Engineer: The target is endoglucanase: MFKEDFYTSLKELAALPGGPGREHEVVKRVVEQLEPLADVEVDHMGNVYAVLEGNRPGPTVMVSAHSDEIGCMVSAIEDSGFLRMERTGGMMDSLLTGRKVNVNGHFGVVGVKSGHMQTAAERTKVVPIEELYVDIGAGSREEVLEMGVNIGDAITYISDLDRFTNQDLICGKAIDNRSCCVIIVELFKKLQDKNFGGKIVGVITVQEEVGLRGAKAATYKVSPDYALVIDTIACADTPDGNYYPIKIGKGPVLPLLSGGGAQGNIMAPQMKDLIVSYAKQTDVPVQLSVTPRGTSDLSAVHLVKEGVLGGAITFPRRYSHSPVEMANLQDFEDGFKLLEAMLRDSENWGDMNFV

The starting minibinder is: SDDSPAARRAREAFAYALTVLLNYLLNDMGSAKFMSEVFDEAARGYMAWGAGDEEALDELIQWLRDFADENPELDDEARQLIQNLIDATEGLQ

In silico complex, binder last:
Amino acid sequence: MFKEDFYTSLKELAALPGGPGREHEVVKRVVEQLEPLADVEVDHMGNVYAVLEGNRPGPTVMVSAHSDEIGCMVSAIEDSGFLRMERTGGMMDSLLTGRKVNVNGHFGVVGVKSGHMQTAAERTKVVPIEELYVDIGAGSREEVLEMGVNIGDAITYISDLDRFTNQDLICGKAIDNRSCCVIIVELFKKLQDKNFGGKIVGVITVQEEVGLRGAKAATYKVSPDYALVIDTIACADTPDGNYYPIKIGKGPVLPLLSGGGAQGNIMAPQMKDLIVSYAKQTDVPVQLSVTPRGTSDLSAVHLVKEGVLGGAITFPRRYSHSPVEMANLQDFEDGFKLLEAMLRDSENWGDMNFV
Amino acid sequence: SDDSPAARRAREAFAYALTVLLNYLLNDMGSAKFMSEVFDEAARGYMAWGAGDEEALDELIQWLRDFADENPELDDEARQLIQNLIDATEGLQ
């Protein structure tokens, strides 16, 4: 029931194109889903705010997920009708060659020199994005413009969500982070009885993949007492990644330390203890992560104003930032159970002071 | 610099060793208390070291040894994982 409803919703939402700064189709669809459930607003950046008031006093809790997927953007149109592109987010050049892409609603392919025309050395090298081109079947710059394609248009993978023979396993693009957008919608459906204290603000942020751009503005606007950022996290349960212990199918992941430098964050001890406490109460298995890599909107959220006490609950997936991300539906069901339990009980989270 | 391949590998080894220990303490031993104590001290030491405290890693190593000695309920696997984290912490130096 949850797994089937979640899969069906994710298949729809993940398929929509929505690169950073071009999330319009995703935002429209999420607004359609949230409007019958809550008071909904969209800001000038495209962040979506959905507000539920509970039936008793309590804190304001923000729950956020980002709507954008990694992609590219058209940087030049050749006289011949081929397109050049630049990254928007953590695109790996090695995954672009030969891919089917969406260019502002038009089908395209990422081309490269034919393999039989390449030297032996060329066949073993990754072609850098600066040398790649996108073919939308146009024969001239004029034809590209007549199609409505221009510099600044988003380029995103075309990839449908599929199931494996093991029906709990799924594969497709933009599990990062359309899966967590679906979780927010499902939470709002579940919370229609208003049986919680205070206020829950669901936020669908934009431009996470290009430096957490939407989350700072959104968090400033909401000014929550607490924040929970939900996102995906890389795992390494593959033959070439067995030196990192995070696995799909072993529960949602609490990133206790993530990233480095200016974008890094450490989950506050009292928030870590809180989440672990609810995981124990609900019999939800959780994994813990300490990594010098990866960031999420929490890195922006926790710095807003005088600081926001927040945590992250994340979902492991293989093949991060690829058109074939792989995840386990059980982890999403477990994370949903954990999140519902926490959100229904926020007035009882207790003394969250540092000392 | 902190971005050398060797420095990156050392930070990854520390992160791996800590992640494995924390998951073992929480999930296999069932001790949120031990997990929290180890995480809080390891995070403090790592961040202090990153901020230029030259003694922070030595202090963490000693804390981990004391933690192992002071808690007889830690099983042999937990003790090995603590030693792995000590070794990885030394590798940061």

Analyst: Every structure and binding outcome here comes from prediction rather than measurement.

Engineer: The first trial changes A15 and L18, on the binder's first helix, both resting against target V290. By your best estimate, does A15E with L18R strengthen, weaken or preserve binding?

Analyst: Weakens it greatly, by this prediction. No reliable pose emerges, probably because charged side chains suit that nonpolar valine poorly.

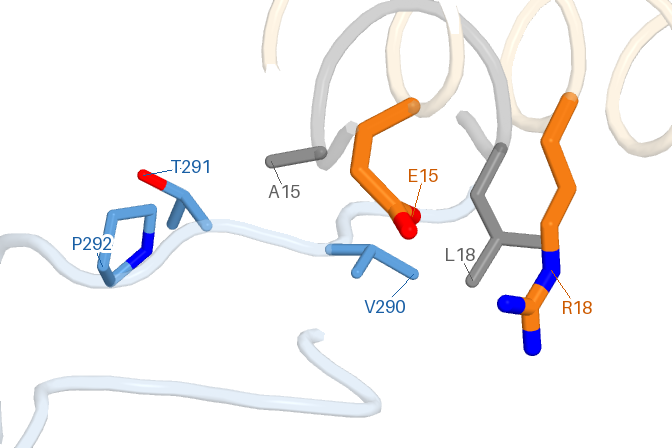
A15E and L18R near target V290, T291 and P292, with old side chains gray, new ones orange and target residues blue. Throughout, dashed lines are the polar contacts of just the one model drawn; only those that persist from model to model count as bonds in the text.

Engineer: Also on helix 1, R9 has no stable contact, while L26 meets target V276 and L288. Can R9E with L26Y be regarded as beneficial?

Analyst: Yes, it is predicted to be beneficial, and becomes the parent sequence. Y26 keeps both contacts and adds target K280 and V286, so the ring's broader coverage is the likelier contributor.

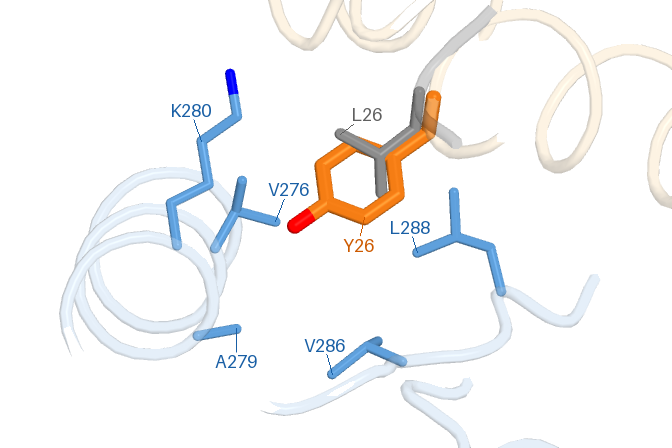
L26Y beside target V276, K280, V286 and L288.

Engineer: Binder L18 touches target V290, and S36, on helix 2, hydrogen-bonds to target K272 and D273. Briefly: L18M with S36Q, and binding?

Analyst: Impairs it, as modelled. The pose is uncertain; glutamine may be too long to reproduce serine's bonds, though either swap could be responsible.

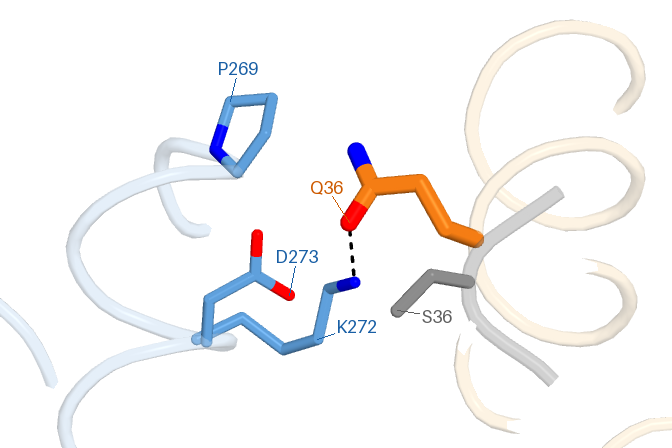
S36Q near target P269, K272 and D273.

Engineer: Binder N23 lies against target L288 and hydrogen-bonds to its backbone; A32, on helix 2, grazes target V276 and K280. With N23L and A32E, does the binder hold on differently?

Analyst: Yes, it loses much of its predicted hold, and has no dependable pose. Leucine's side chain cannot make that hydrogen bond, a plausible cause, though A32E may contribute.

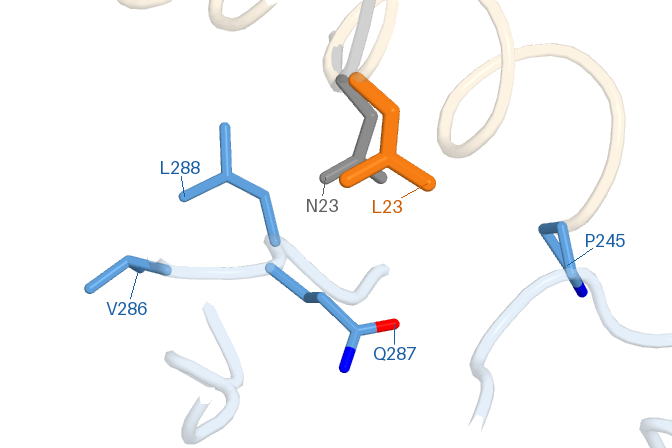
N23L laid onto the earlier design's pose, near target P245, V286, Q287 and L288.

Engineer: Binder L18 and helix 2's F39 share target V290, and F39 also meets target L256, I266 and K272. Does L18A with F39R weaken or strengthen the grip?

Analyst: Weakens it sharply, in the prediction. The binder cannot be placed confidently. Trimming leucine while pushing a charge into a largely hydrophobic patch probably undermines packing.

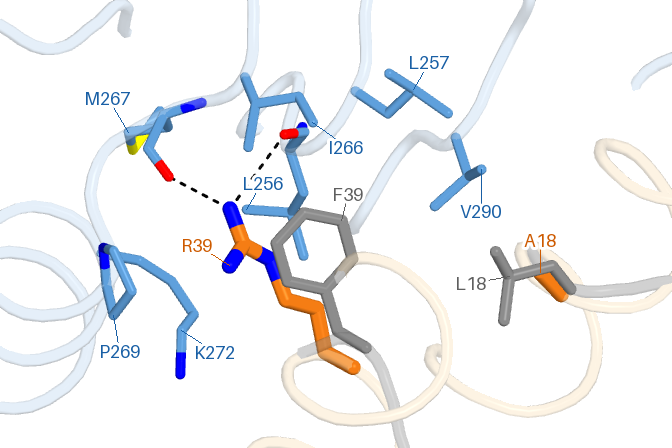
F39R and L18A among target L256, I266, K272 and V290.

Engineer: Binder E12, on helix 1, salt-bridges to target R293, L18 touches target V290, and loop residue G30 brushes target K280. Is E12R with L18V and G30L better, worse or the same as the parent sequence?

Analyst: Worse, as computed. V18 still meets V290, but binder A15 loses it, and L30 finds no lasting contact. R12 sits near R293, so repulsion replacing attraction is the likely cost.

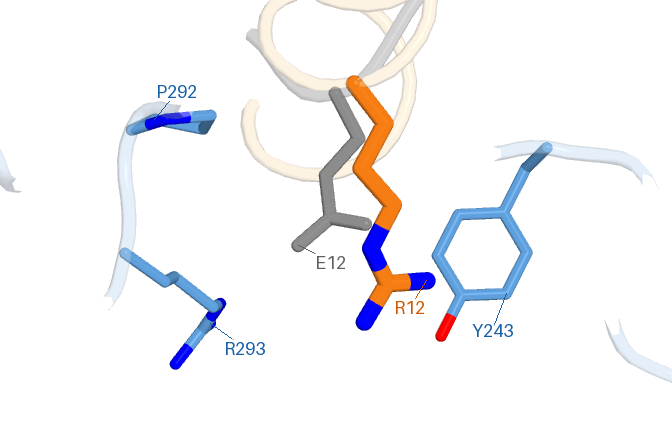
E12R near target Y243, P292 and R293.

Engineer: Binder F14, on helix 1, has no stable contact; F39 covers target L256, I266, K272 and V290. Would you estimate that F14W with F39M strengthens, weakens or preserves binding?

Analyst: Strengthens it, by this prediction, giving a new parent sequence. W14 grazes V290, and M39 keeps all but I266. Flexible methionine may fit more comfortably, but the contacts alone don't explain the gain.

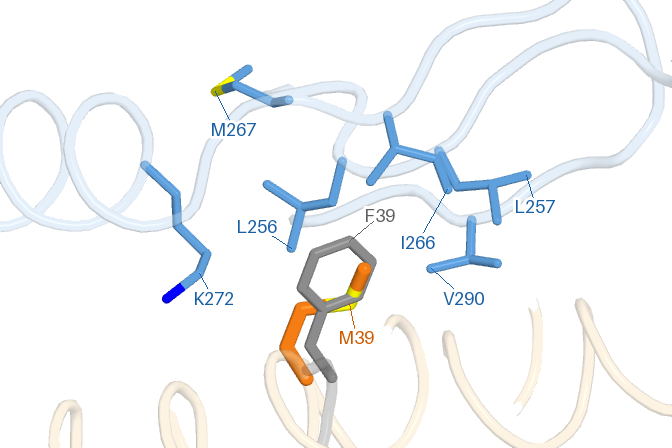
F39M among target L256, I266, K272 and V290.

Engineer: Binder V20, on helix 1, touches target P245. On helix 2, M39 meets target L256, K272 and V290, and A43 skims target I266. Can V20F with M39V and A43I be regarded as beneficial?

Analyst: Yes, predicted binding benefits, and all three carry forward. F20 spans target Y243, Y244 and P245, I43 covers target L256, L257 and I266, and V39 lets go of V290. Binder T19 gains Y244, while binder Y16 loses P245. Wider hydrophobic coverage by both helices probably helps.

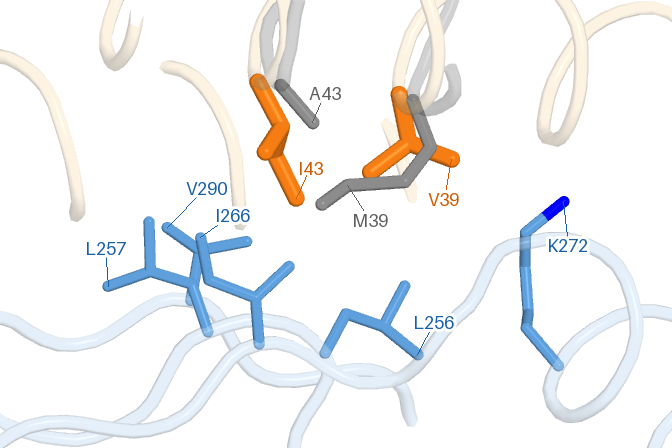
M39V and A43I beside target L256, L257, I266, K272 and V290.

Engineer: Neither R8 on helix 1 nor F34 on helix 2 consistently touches the target. Briefly: R8A with F34L, and binding?

Analyst: Essentially no predicted effect, so the parent sequence stays. The replacements make no stable contacts either, which probably explains it.

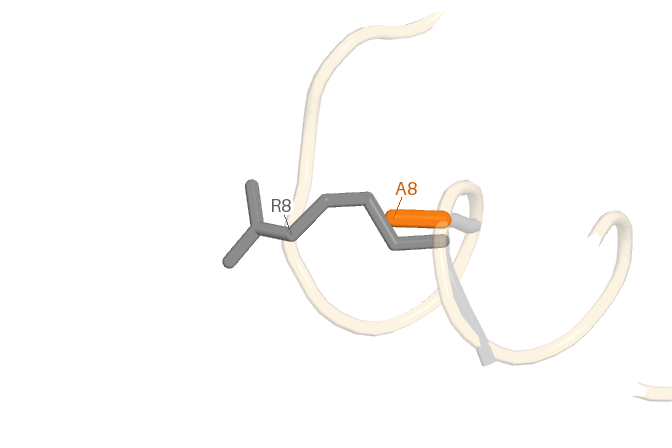
R8A, with no target residue close enough to draw.

Engineer: Binder E12 touches target P292 and pairs with R293, while A15 sits against target V290. With E12H and A15V, does the binder hold on differently?

Analyst: Yes, its modelled hold is far weaker. H12 keeps P292 but lacks the salt bridge; V15 touches target V290, T291 and P292. The lost charge pair probably matters, and valine may crowd a tight spot.

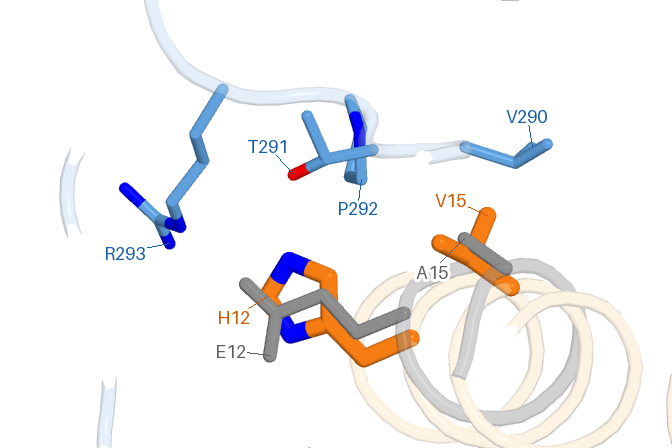
A15V and E12H near target V290, T291, P292 and R293.

Engineer: Binder D3, in a loop, has no stable contact, and V39 rests on target L256 and K272. Does D3M with V39A weaken or strengthen the grip?

Analyst: Strengthens it, as computed, and this becomes the parent sequence. M3 has no regular partner and A39 only brushes those two residues, so the contacts don't explain it. Less bulk might let helix 2 settle better.

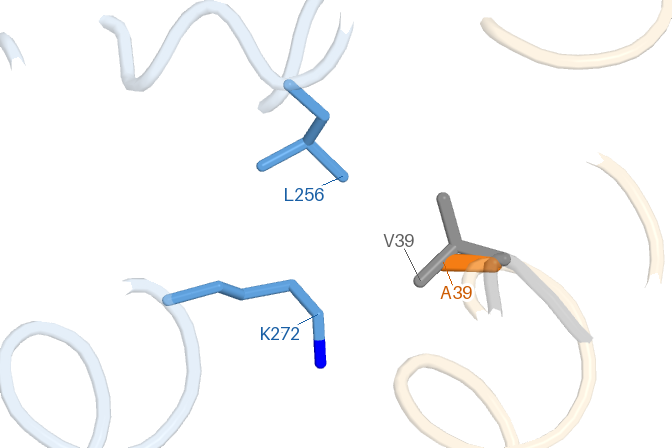
V39A beside target L256 and K272.

Engineer: On helix 1, F20 covers target Y243, Y244 and P245, and L22 touches target L288. Is F20W with L22Y better, worse or the same as the parent sequence?

Analyst: Far worse, by prediction. Yet W20 keeps its contacts and hydrogen-bonds to Y243's backbone, Y22 adds target L256 and V290, and binder I43 regains a lapsed contact with target I266. These gains don't account for the loss; the larger rings may strain the fit or bury tyrosine's hydroxyl unfavorably.

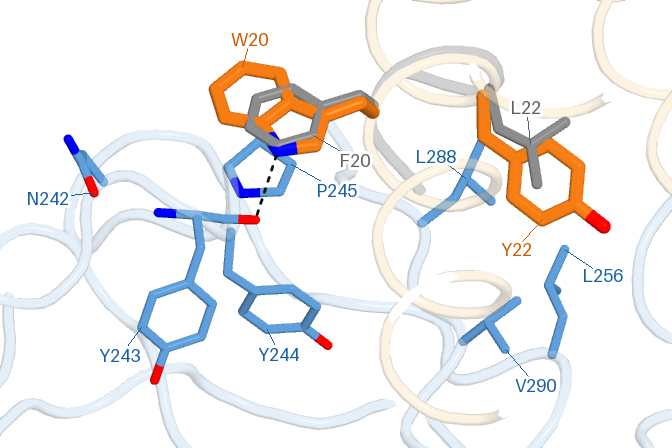
F20W and L22Y among target Y243, Y244, P245, L256, L288 and V290.

Engineer: Binder L18 touches target V290, and Y26 now meets target V276, V286 and L288. Your best estimate: does L18F with Y26F strengthen, weaken or preserve binding?

Analyst: Weakens it greatly, as modelled. Both positions keep their partners, F26 adds target K280, binder A39 gains target K272, and binder A15 loses target P292. F18's bulk may shift helix 1, or Y26's hydroxyl may matter; the contacts don't settle it.

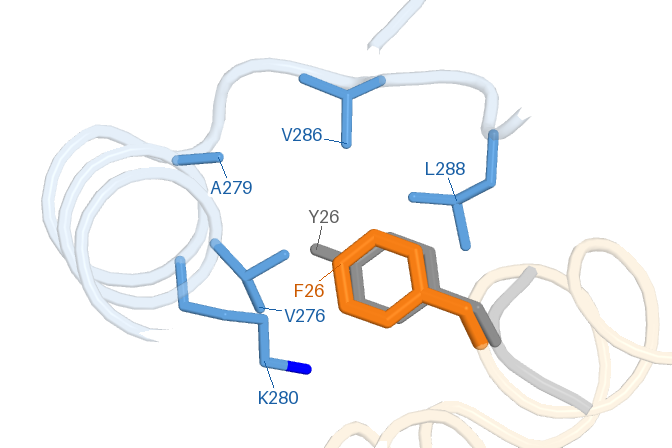
Y26F beside target V276, K280, V286 and L288.

Engineer: Binder T19, on helix 1, touches target Y244 and P245 and hydrogen-bonds to V290's backbone; binder I43 lies against target L256 and L257. Can T19N with I43Y be regarded as beneficial?

Analyst: No, it is predicted to be highly detrimental, leaving no trustworthy pose. Asparagine may not match threonine's combined packing and bonding, and tyrosine may overfill the leucine patch.

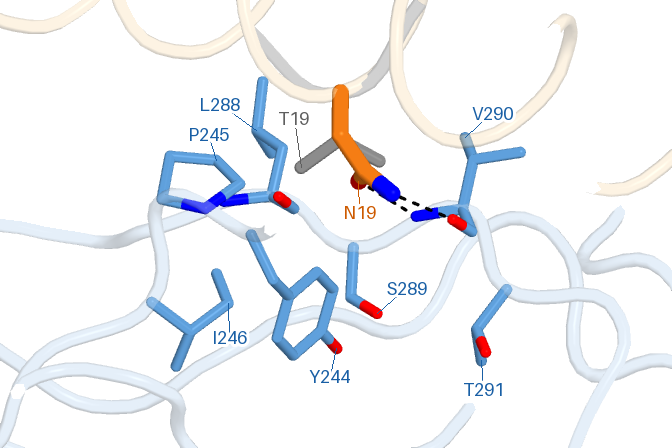
T19N near target Y244, P245, S289 and V290.

Engineer: Which design comes out best overall?

Analyst: The one carrying D3M, R9E, F14W, V20F, L26Y, F39A and A43I, predicted to bind far better than the start, with a confidently modelled interface: SDMSPAAREAREAWAYALTFLLNYLYNDMGSAKFMSEVADEAIRGYMAWGAGDEEALDELIQWLRDFADENPELDDEARQLIQNLIDATEGLQ

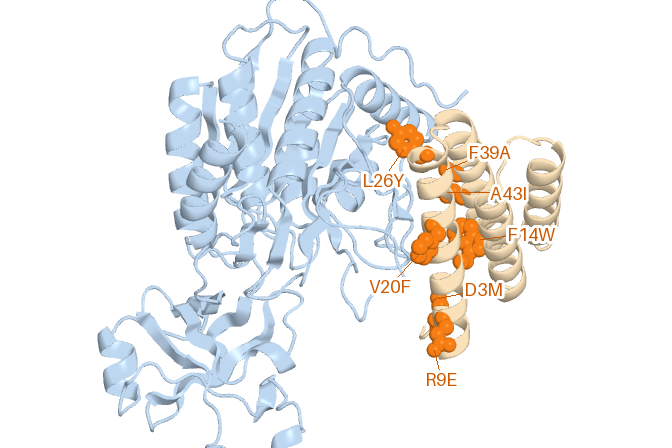
The final complex, with the target pale blue, the binder pale orange and side chains that differ from the start as orange spheres.

Engineer: What does this target want from a binder?

Analyst: The predictions favor a first helix whose short polar side chains, T19, N23 and N27, hydrogen-bond to the target backbone at V290, L288 and V286. Aromatics flank them: Y16 and F20 on the target's Y243 to P245 loop, and Y26 on target V276, V286 and L288. Small A15 and aliphatic L18 cover target V290, while acidic E12 pairs with target R293.

On helix 2, they favor S36 bonding to target K272 and D273, D40 pairing with K272, a small residue at 39, and hydrophobic I43 on target L256 and L257.

They disfavor charges at binder positions 15, 18 and 39, losing the acid at 12, disturbing the hydrogen bonds at 19, 23 and 36, and further bulk at 20, 22 and 43. Every variant replacing L18 fares worse. Because the swaps come in groups, each single-position preference remains an inference.